Reading the interface between an antibody Fv and a Clostridia protein

The starting design is an antibody Fv modelled against a helix and the neighboring loops and strands of its target, a putative Se/S carrier protein-like domain-containing protein from Clostridia.

The target sequence is: MEDILFTFHNTHHSILAEKILLEANIPVKVMPMPEVITAGCGLCLRLPEADGLCAYHLLKSSSISPRGIYRKNSGLYVELQIETLHT

The starting design is: VH: QITLKESGPTLVKPTQTLTLTCTFSGFSLDDDLIDVSWIRQPPGKALEWLASIFVYDYKSYNPSLKSRLTVTKDTSKNQVVLTMTNMDPVDTATYYCARSYMLVYDYWGQGTLVTVSS VL: DIQMTQSPSSLSTSVGDRVTITCRASQDIDNKLAWYQQKPGKAPKLLIYDATSLQSGVASRFSGSGSGTDFTFTISSLQPEDVATYFCQQYAEDPLTFGQGTKLEIK

The predicted pose of the binder on its target:
Amino acid sequence: MEDILFTFHNTHHSILAEKILLEANIPVKVMPMPEVITAGCGLCLRLPEADGLCAYHLLKSSSISPRGIYRKNSGLYVELQIETLHT
Amino acid sequence: QITLKESGPTLVKPTQTLTLTCTFSGFSLDDDLIDVSWIRQPPGKALEWLASIFVYDYKSYNPSLKSRLTVTKDTSKNQVVLTMTNMDPVDTATYYCARSYMLVYDYWGQGTLVTVSS
Amino acid sequence: DIQMTQSPSSLSTSVGDRVTITCRASQDIDNKLAWYQQKPGKAPKLLIYDATSLQSGVASRFSGSGSGTDFTFTISSLQPEDVATYFCQQYAEDPLTFGQGTKLEIK
């Protein structure tokens, strides 16, 4: 099962997003932003891709929009569009 | 009543490590919406954010200074500690600790002037 | 990093005058902007958050407007106690950044 990364505009949003997703029983992990992804002071969330669309909608309903969504393919990060997330 | 107060040395020599302590009361760092940040202001210049410490010991650092900064907390003492290595005269500034609610600083300590000079 | 540019850098005006200070962000920050007052030798005091919302206990002569990249801070009728430096802060993206300030004096 592949994991995806949600990135956020600031650390406050990353912390709130973790709380929201854990309360919804989505198994997220906090990690430092990978250096190859342009980011400020970043924390990001790693979660199963199967949960990505549900997670995105939960965050949007709380007025949190991820800055970006990424999948890791063979050591490279590919940015995903929301329309391409699978359930 | 919410208060914060900075303490530590007011004079350090170049290359020395600065350690500042922020003692706070009237709130806790167990709230997702709260952080304590260190912010400095060189004489006559803009404020510069240094570091923040959040719930669960999450931290963030100004990227331009992150190799020199460490922030830690001791919740039993209501203290946040900033360590800044390799001090230089350009680091002369008033150092504030401040509480933020959702990244807006609604309570500030009085500040402590730190002069870096030989 | 988002740069915050204030204008003017200093301002001298009379009691009762309307004061206007601007802050421009180098990229869209929506409404994530705060205004602070700092009197000499003192820590900053929060006046306005989310660009337009007045902090509790702050006089109604202070106001803020704008969104996106261009923001305005206004004192509707300047009072003697308003002598201070005023500056903006963005909190849309890390690192948090501040404007360089506008020094306000009475003549």
């Amino acid at each position: 099962m592949e994991d995806i990364l949600f990135t956020f505009h600031n650390t406050h949003h990353s912390i709130l997003a973790e709380k929201i997703l854990l309360e919804a029983n989505i198994p997220v992990k906090v990690m430092p932003m990978p250096e190859v992804i342009t980011a400020g002071c970043g924390l990001c969330l790693r979660l199963p891709e199967a949960d990505g669309l549900c997670a995105y909608h939960l965050l949007k309903s709380s007025s949190i929009s991820p800055r970006g969504i990424y999948r890791k393919n063979s050591g490279l990060y590919v940015e995903l569009q929301i329309e391409t997330l699978h359930t | 009543q919410i208060t914060l107060k900075e303490s530590g040395p007011t004079l350090v020599k170049p290359t020395q490590t600065l350690t500042l302590t922020c003692t706070f009361s009237g709130f806790s760092l167990d709230d997702d919406l709260i952080d304590v940040s260190w912010i400095r202001q060189p004489p006559g210049k803009a404020l510069e954010w240094l570091a923040s410490i959040f719930v669960y010991d999450y931290k963030s650092y100004n990227p331009s200074l992150k190799s020199r900064l460490t922030v830690t907390k001791d919740t039993s003492k209501n203290q946040v500690v900033l360590t800044m290595t390799n001090m230089d005269p350009v680091d002369t500034a008033t150092y504030y600790c401040a509480r933020s609610y959702m990244l807006v600083y609604d309570y500030w300590g009085q500040g402590t002037l730190v002069t870096v000079s030989s | 990093d988002i740069q915050m540019t204030q204008s003017p850098s200093s301002l001298s005006t009379s009691v009762g005058d309307r004061v206007t200070i601007t802050c421009r962000a180098s990229q869209d920050i929506d409404n994530k902007l705060a205004w602070y007052q700092q009197k000499p030798g003192k820590a900053p005091k929060l006046l306005i958050y989310d660009a337009t919302s007045l902090q509790s206990g702050v006089a109604s002569r202070f106001s803020g407007s704008g969104s996106g990249t261009d923001f305005t801070f206004t004192i509707s009728s300047l009072q003697p106690e308003d002598v201070a430096t005023y500056f903006c802060q963005q909190y849309a993206e890390d690192p948090l950044t501040f404007g360089q300030g506008t020094k306000l004096e009475i003549k």

Numbering is sequential along each chain, and binder residues are marked VH or VL. Along the target helix, VH L33, M102 and L103 gather around H12, VH F54 lies against T11 and I15, VH Y58 reaches I15 and E18, and VH D32 pairs with K19. VL E93 and D94 meet the target loop just before the helix. All structures here, and the binding effects judged from them, are computed rather than measured.

What does VH Y61Q do in CDR-H2? Predicted affinity stays about level. Tyrosine only grazes target C41, and so does glutamine, suggesting that the ring has little to contribute here. The starting design remains the best design so far.

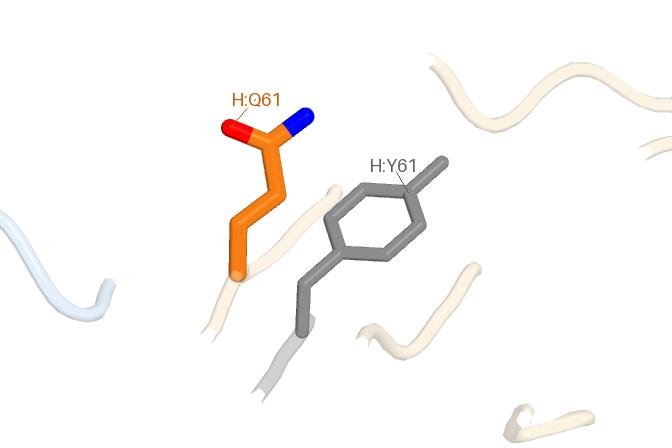
VH Y61Q is shown with the old side chain gray and the new one orange; target residues, blue in the close-ups, are too distant to be drawn here. Here and below, any dashes link polar atoms that lie close in one sampled model; the text goes by what most predictions agree on, which may be fewer bonds.

How does VH Y58M, in the same loop, compare? Predicted affinity is essentially unchanged. Tyrosine rests against target I15, E18, V30 and L43 and hydrogen-bonds to E18. Methionine gives up E18 but still covers the hydrophobic residues, which may be enough to compensate. The change is not kept.

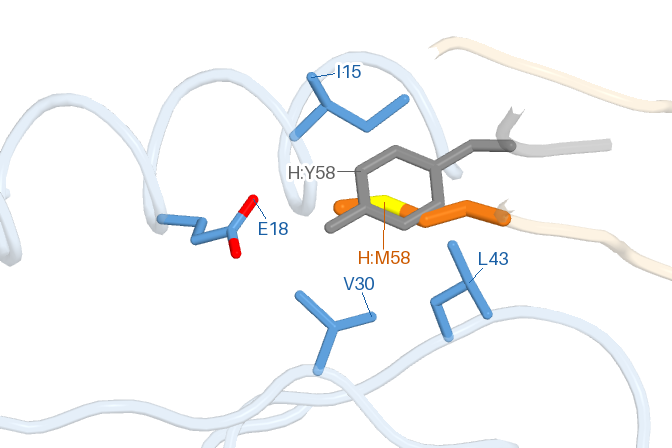
VH Y58M is shown with target I15, E18, V30 and L43.

What happens when VH L103I swaps one isomer for another in CDR-H3? Predicted affinity falls. Leucine lies against target N10 and H12, whereas the mutant cannot be placed reliably, so its contacts are unknown. Isoleucine branches closer to the backbone and may be harder to accommodate.

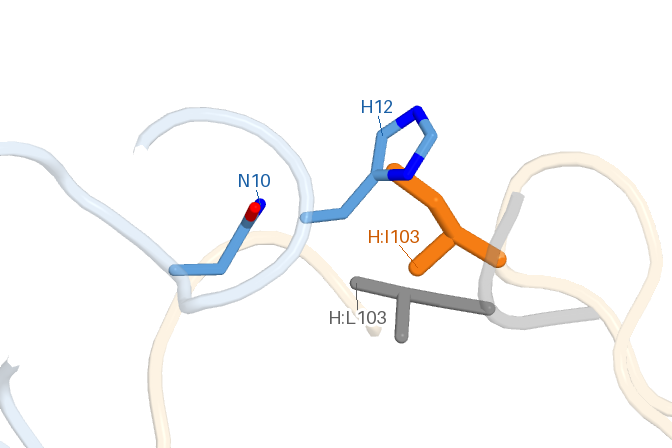
VH L103I is laid onto the earlier design's pose, beside target N10 and H12.

What follows from reversing a charge in CDR-L3 with VL E93K? Predicted affinity falls sharply. Glutamate leans on target H9 and forms a salt bridge with target R67, while the mutant has no dependable bound arrangement. Lysine would bring a positive charge toward that arginine, probably turning attraction into repulsion.

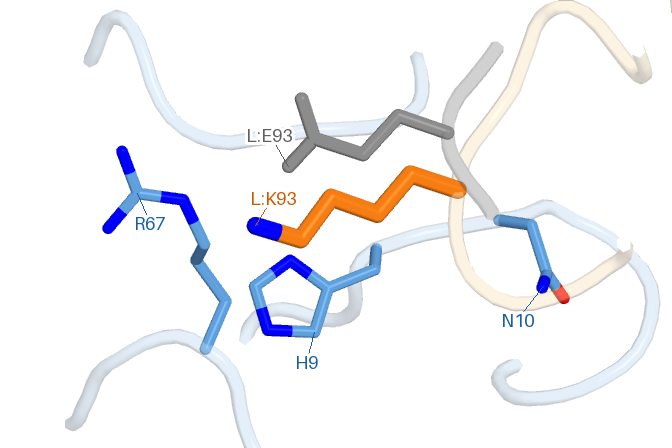
VL E93K is shown with target H9, N10 and R67.

What if VH L103G removes a side chain altogether? Predicted affinity rises, and this mutant becomes the best design so far. Glycine loses leucine's contact with target N10 and only brushes H12, but VH D35 now settles against that histidine. Together with the isoleucine result, this suggests that space at this position is worth more than a hydrophobic side chain.

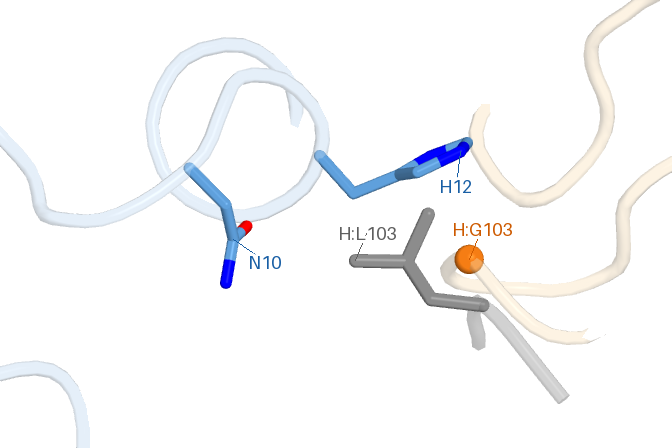
VH L103G is shown with target N10 and H12.

With that glycine in place, how does VL L96F fare in CDR-L3? The change is expected to enhance affinity and is carried forward. Leucine has no consistent contact with the target, whereas phenylalanine reaches target N10 and H12. The backbone of VH G103 also gains a hydrogen bond to target H12. The larger, flat side chain plausibly fills a gap and helps position the histidine.

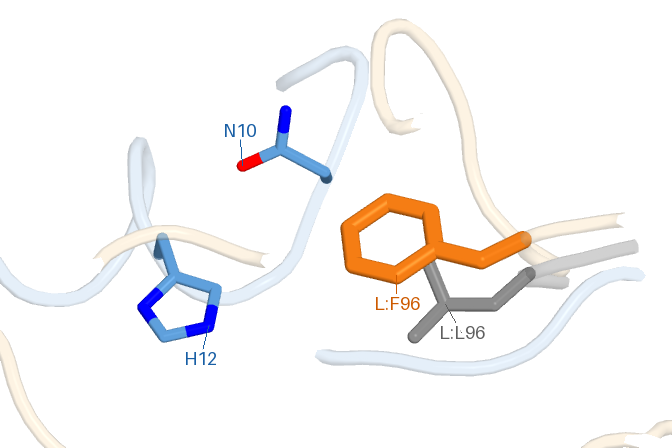
VL L96F is shown with target N10 and H12.

What is the effect of VH Y58L? Predicted affinity is lower than for the best design so far. Leucine retains target I15 and L43 but loses V30 and E18, including the hydrogen bond. It seems too short to span the helix and the adjoining strands as tyrosine does.

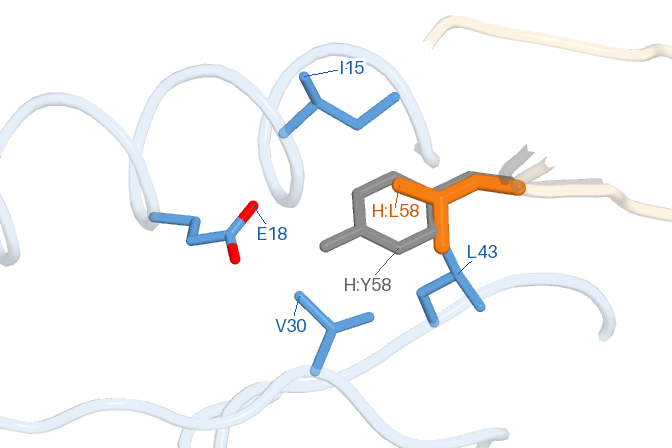
VH Y58L is shown with target I15, E18, V30 and L43.

What comes of removing a charge from CDR-H1 with VH D32V? The change is predicted to stabilize the complex and joins the best design so far. Aspartate touches target I15 and forms a salt bridge with K19, while valine nestles against both without the charge pairing. An exposed salt bridge often yields little because water competes for it, and lysine's hydrocarbon stem can suit a nonpolar neighbor. At target H12, VH S100 also gains a hydrogen bond as VH D35 loses contact, so the benefit may not be purely local.

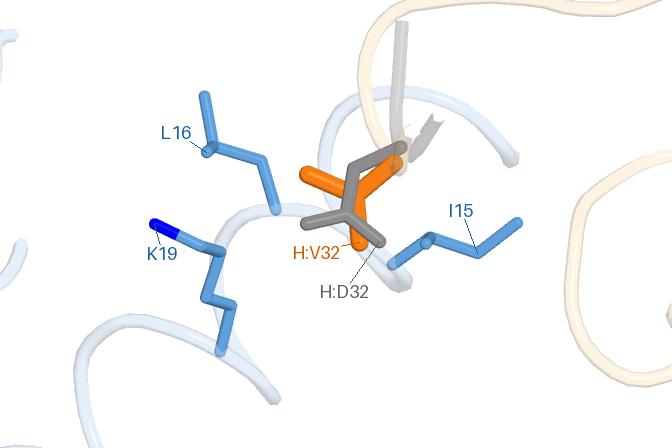
VH D32V is shown with target I15, L16 and K19.

Where does VH Y58I leave the design? The predicted effect is negative. Of tyrosine's partners on the target, only I15 remains, with E18, V30 and L43 all lost. A short side chain that branches near the backbone appears poorly shaped to cover this patch.

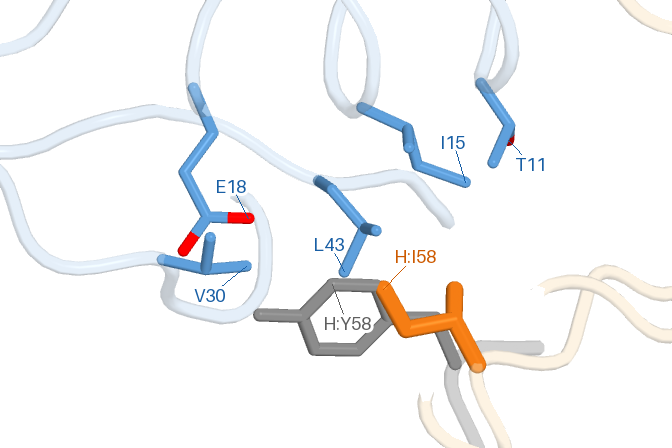
VH Y58I is shown with target T11, I15, E18, V30 and L43.

And what of a larger ring, VH Y58W? This is expected to reduce affinity. Tryptophan keeps target I15, V30 and L43 but loses the contact and hydrogen bond with E18. Methionine keeps the same partners at no evident cost, though in the starting design, so contacts alone do not explain the difference. The rigid, bulky ring may simply adapt less well.

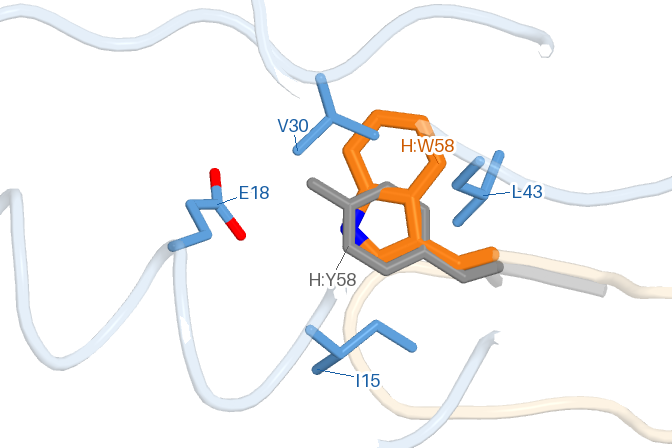
VH Y58W is shown with target I15, E18, V30 and L43.

How does the design respond to VH S60I in CDR-H2? Predicted affinity hardly moves, and serine stays. Serine touches target T11; isoleucine adds target G42 and L43, and VH D35 regains contact with target H12. A broader footprint does not necessarily bring higher predicted affinity.

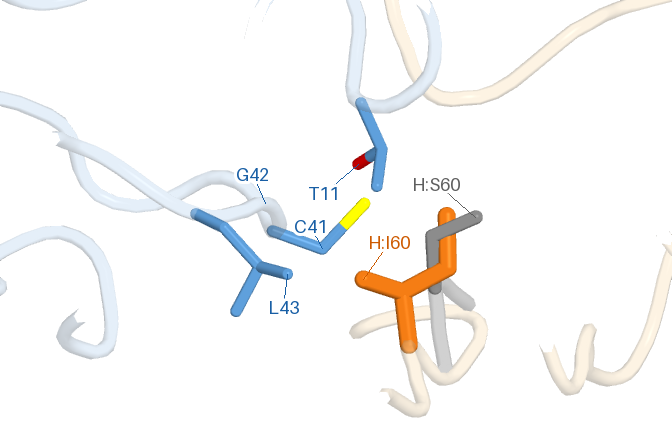
VH S60I is shown with target T11, C41, G42 and L43.

What does VL D94P do in CDR-L3? It is predicted to destabilize the complex greatly. The aspartate's backbone hydrogen-bonds to that of target H9, and the residue also lies against target N10 and hydrogen-bonds to both the backbone and side chain of T11. The mutant's placement is too uncertain to read. Proline lacks both a backbone NH and a carboxylate and restricts the loop's shape, so it probably dismantles this network.

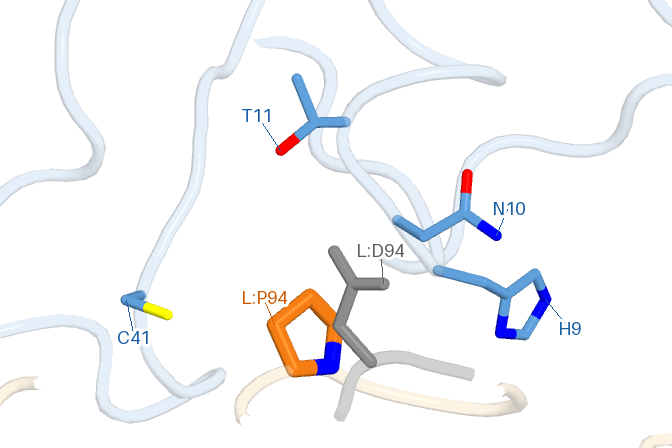
VL D94P is shown with target H9, N10, T11 and C41.

What if VH Y61F takes away a hydroxyl? The predicted effect is neutral, and tyrosine is retained. In the best design so far, tyrosine rests against target C41, which phenylalanine only skims. As with glutamine, the design seems fairly indifferent to the side chain here.

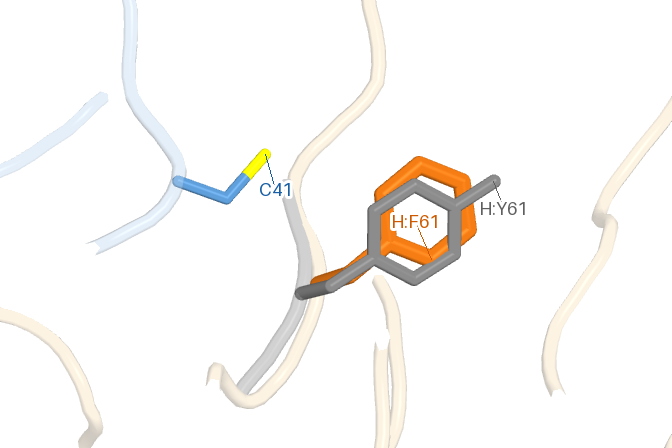
VH Y61F is shown with target C41.

How does the polar replacement VL F96N compare? Predicted affinity falls. Phenylalanine sits against target N10 and H12, while asparagine makes no lasting contact with the target. Since nonpolar leucine also fails to engage these residues, the ring's reach and shape probably matter beyond hydrophobicity alone.

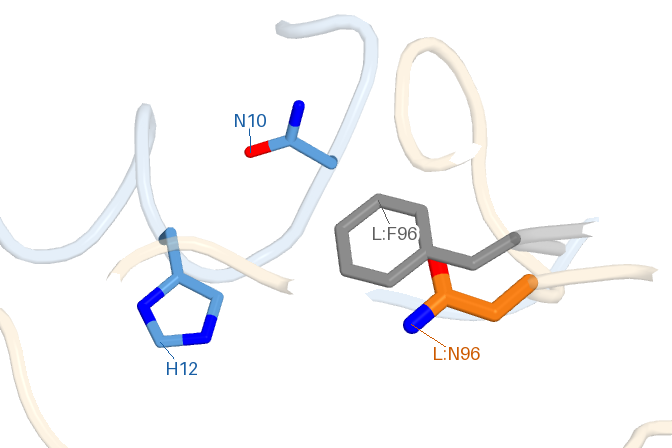
VL F96N is shown with target N10 and H12.

What happens when VH V32W adds bulk to CDR-H1? Predicted affinity is about the same, so valine stays. Tryptophan preserves the contacts with target I15 and K19 and extends to E18. The position appears to accept nonpolar side chains of very different sizes, without rewarding the extra reach.

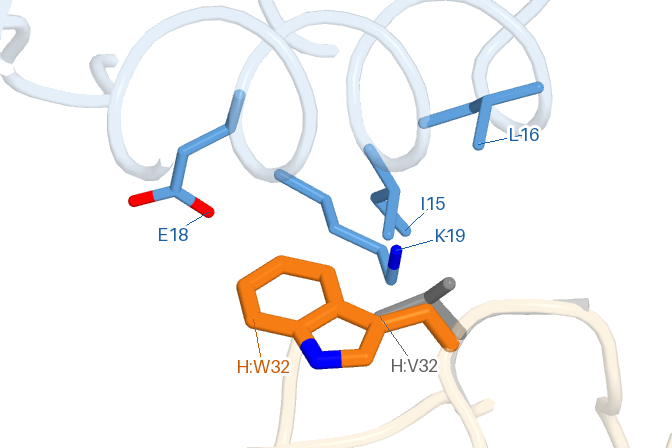
VH V32W is shown with target I15, L16, E18 and K19.

What does introducing a charge with VH S60D bring? Predicted affinity holds steady, and the change is not kept. Aspartate maintains serine's contact with target T11 and adds a hydrogen bond to it. The cost of drawing a carboxylate out of water may cancel what that bond provides.

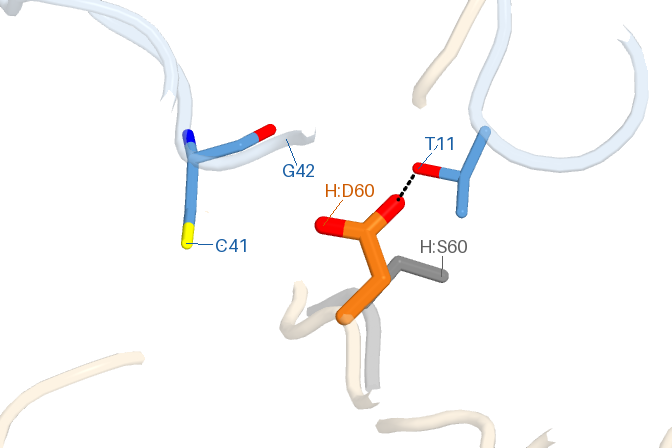
VH S60D is shown with target T11, C41 and G42.

How does VL A92T fare in CDR-L3? There is no appreciable shift in predicted affinity, and alanine remains. Both residues hydrogen-bond to target N10 through their backbone, which likely explains why the side chain can be exchanged.

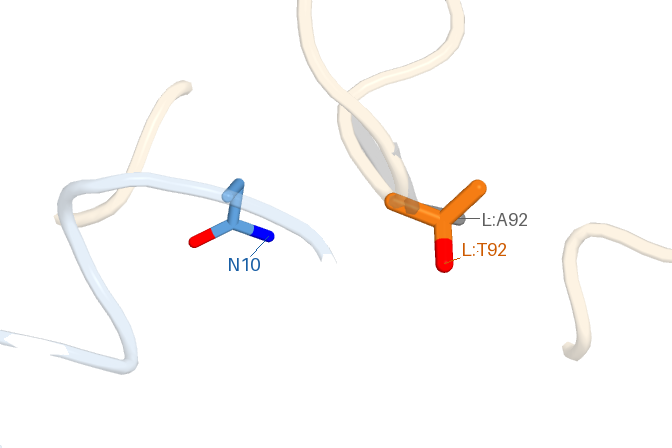
VL A92T is shown with target N10.

What results from shortening a CDR-H3 side chain with VH M102S? Predicted affinity is lower. Methionine presses against target H12, which serine scarcely reaches, and VH L33 also loses its contact with target L16. The long nonpolar side chain may both cover the histidine and help seat CDR-H1 on the helix.

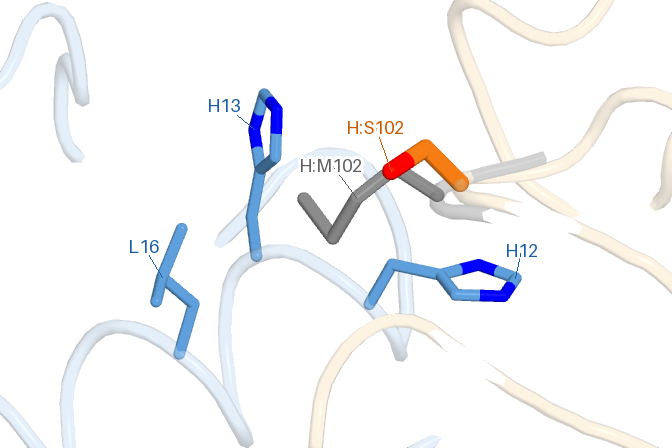
VH M102S is shown with target H12, H13 and L16.

The best design overall carries VH D32V/L103G and VL L96F. Its predicted affinity is far higher than that of the starting design, and its interface is modelled with confidence.

Its sequence is: VH: QITLKESGPTLVKPTQTLTLTCTFSGFSLDDVLIDVSWIRQPPGKALEWLASIFVYDYKSYNPSLKSRLTVTKDTSKNQVVLTMTNMDPVDTATYYCARSYMGVYDYWGQGTLVTVSS VL: DIQMTQSPSSLSTSVGDRVTITCRASQDIDNKLAWYQQKPGKAPKLLIYDATSLQSGVASRFSGSGSGTDFTFTISSLQPEDVATYFCQQYAEDPFTFGQGTKLEIK

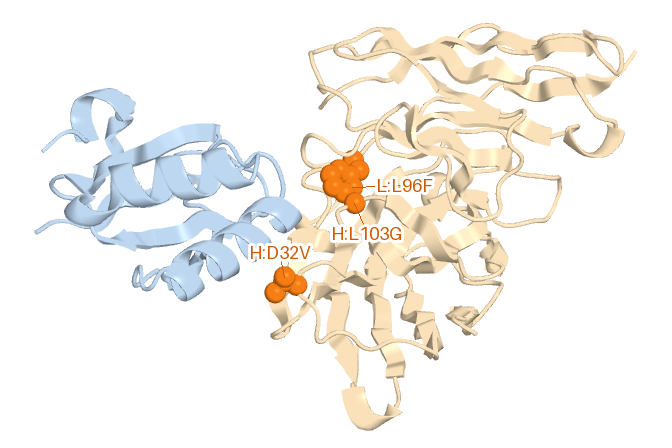
The whole final complex is shown with the target pale blue, the binder pale orange and the side chains that differ from the start as orange spheres.

For this target, the predictions favor a binder that surrounds H12 without crowding it. That means phenylalanine at VL 96, a long nonpolar methionine at VH 102 and glycine at VH 103, whose backbone joins VH D35 and S100 in hydrogen-bonding to the histidine. At the preceding target loop, they favor a polar arrangement, with an acidic VL E93 facing target R67 and VL D94 hydrogen-bonding to target H9 and T11.

Farther along the helix, the predictions favor a nonpolar residue at VH 32 against target I15 and K19. At VH 58 they favor tyrosine, which spans target I15, V30 and L43 while bonding to E18; methionine is the only replacement tried that matches it. VH 60, VH 61 and VL 92 tolerate the changes tried but gain nothing from them.

The changes most worth avoiding, by these predictions, are a positive charge at VL 93 and proline at VL 94. Also disfavored are leucine or isoleucine at VH 103, leucine, isoleucine or tryptophan at VH 58, and side chains at VL 96 or VH 102 too short to lie against target H12.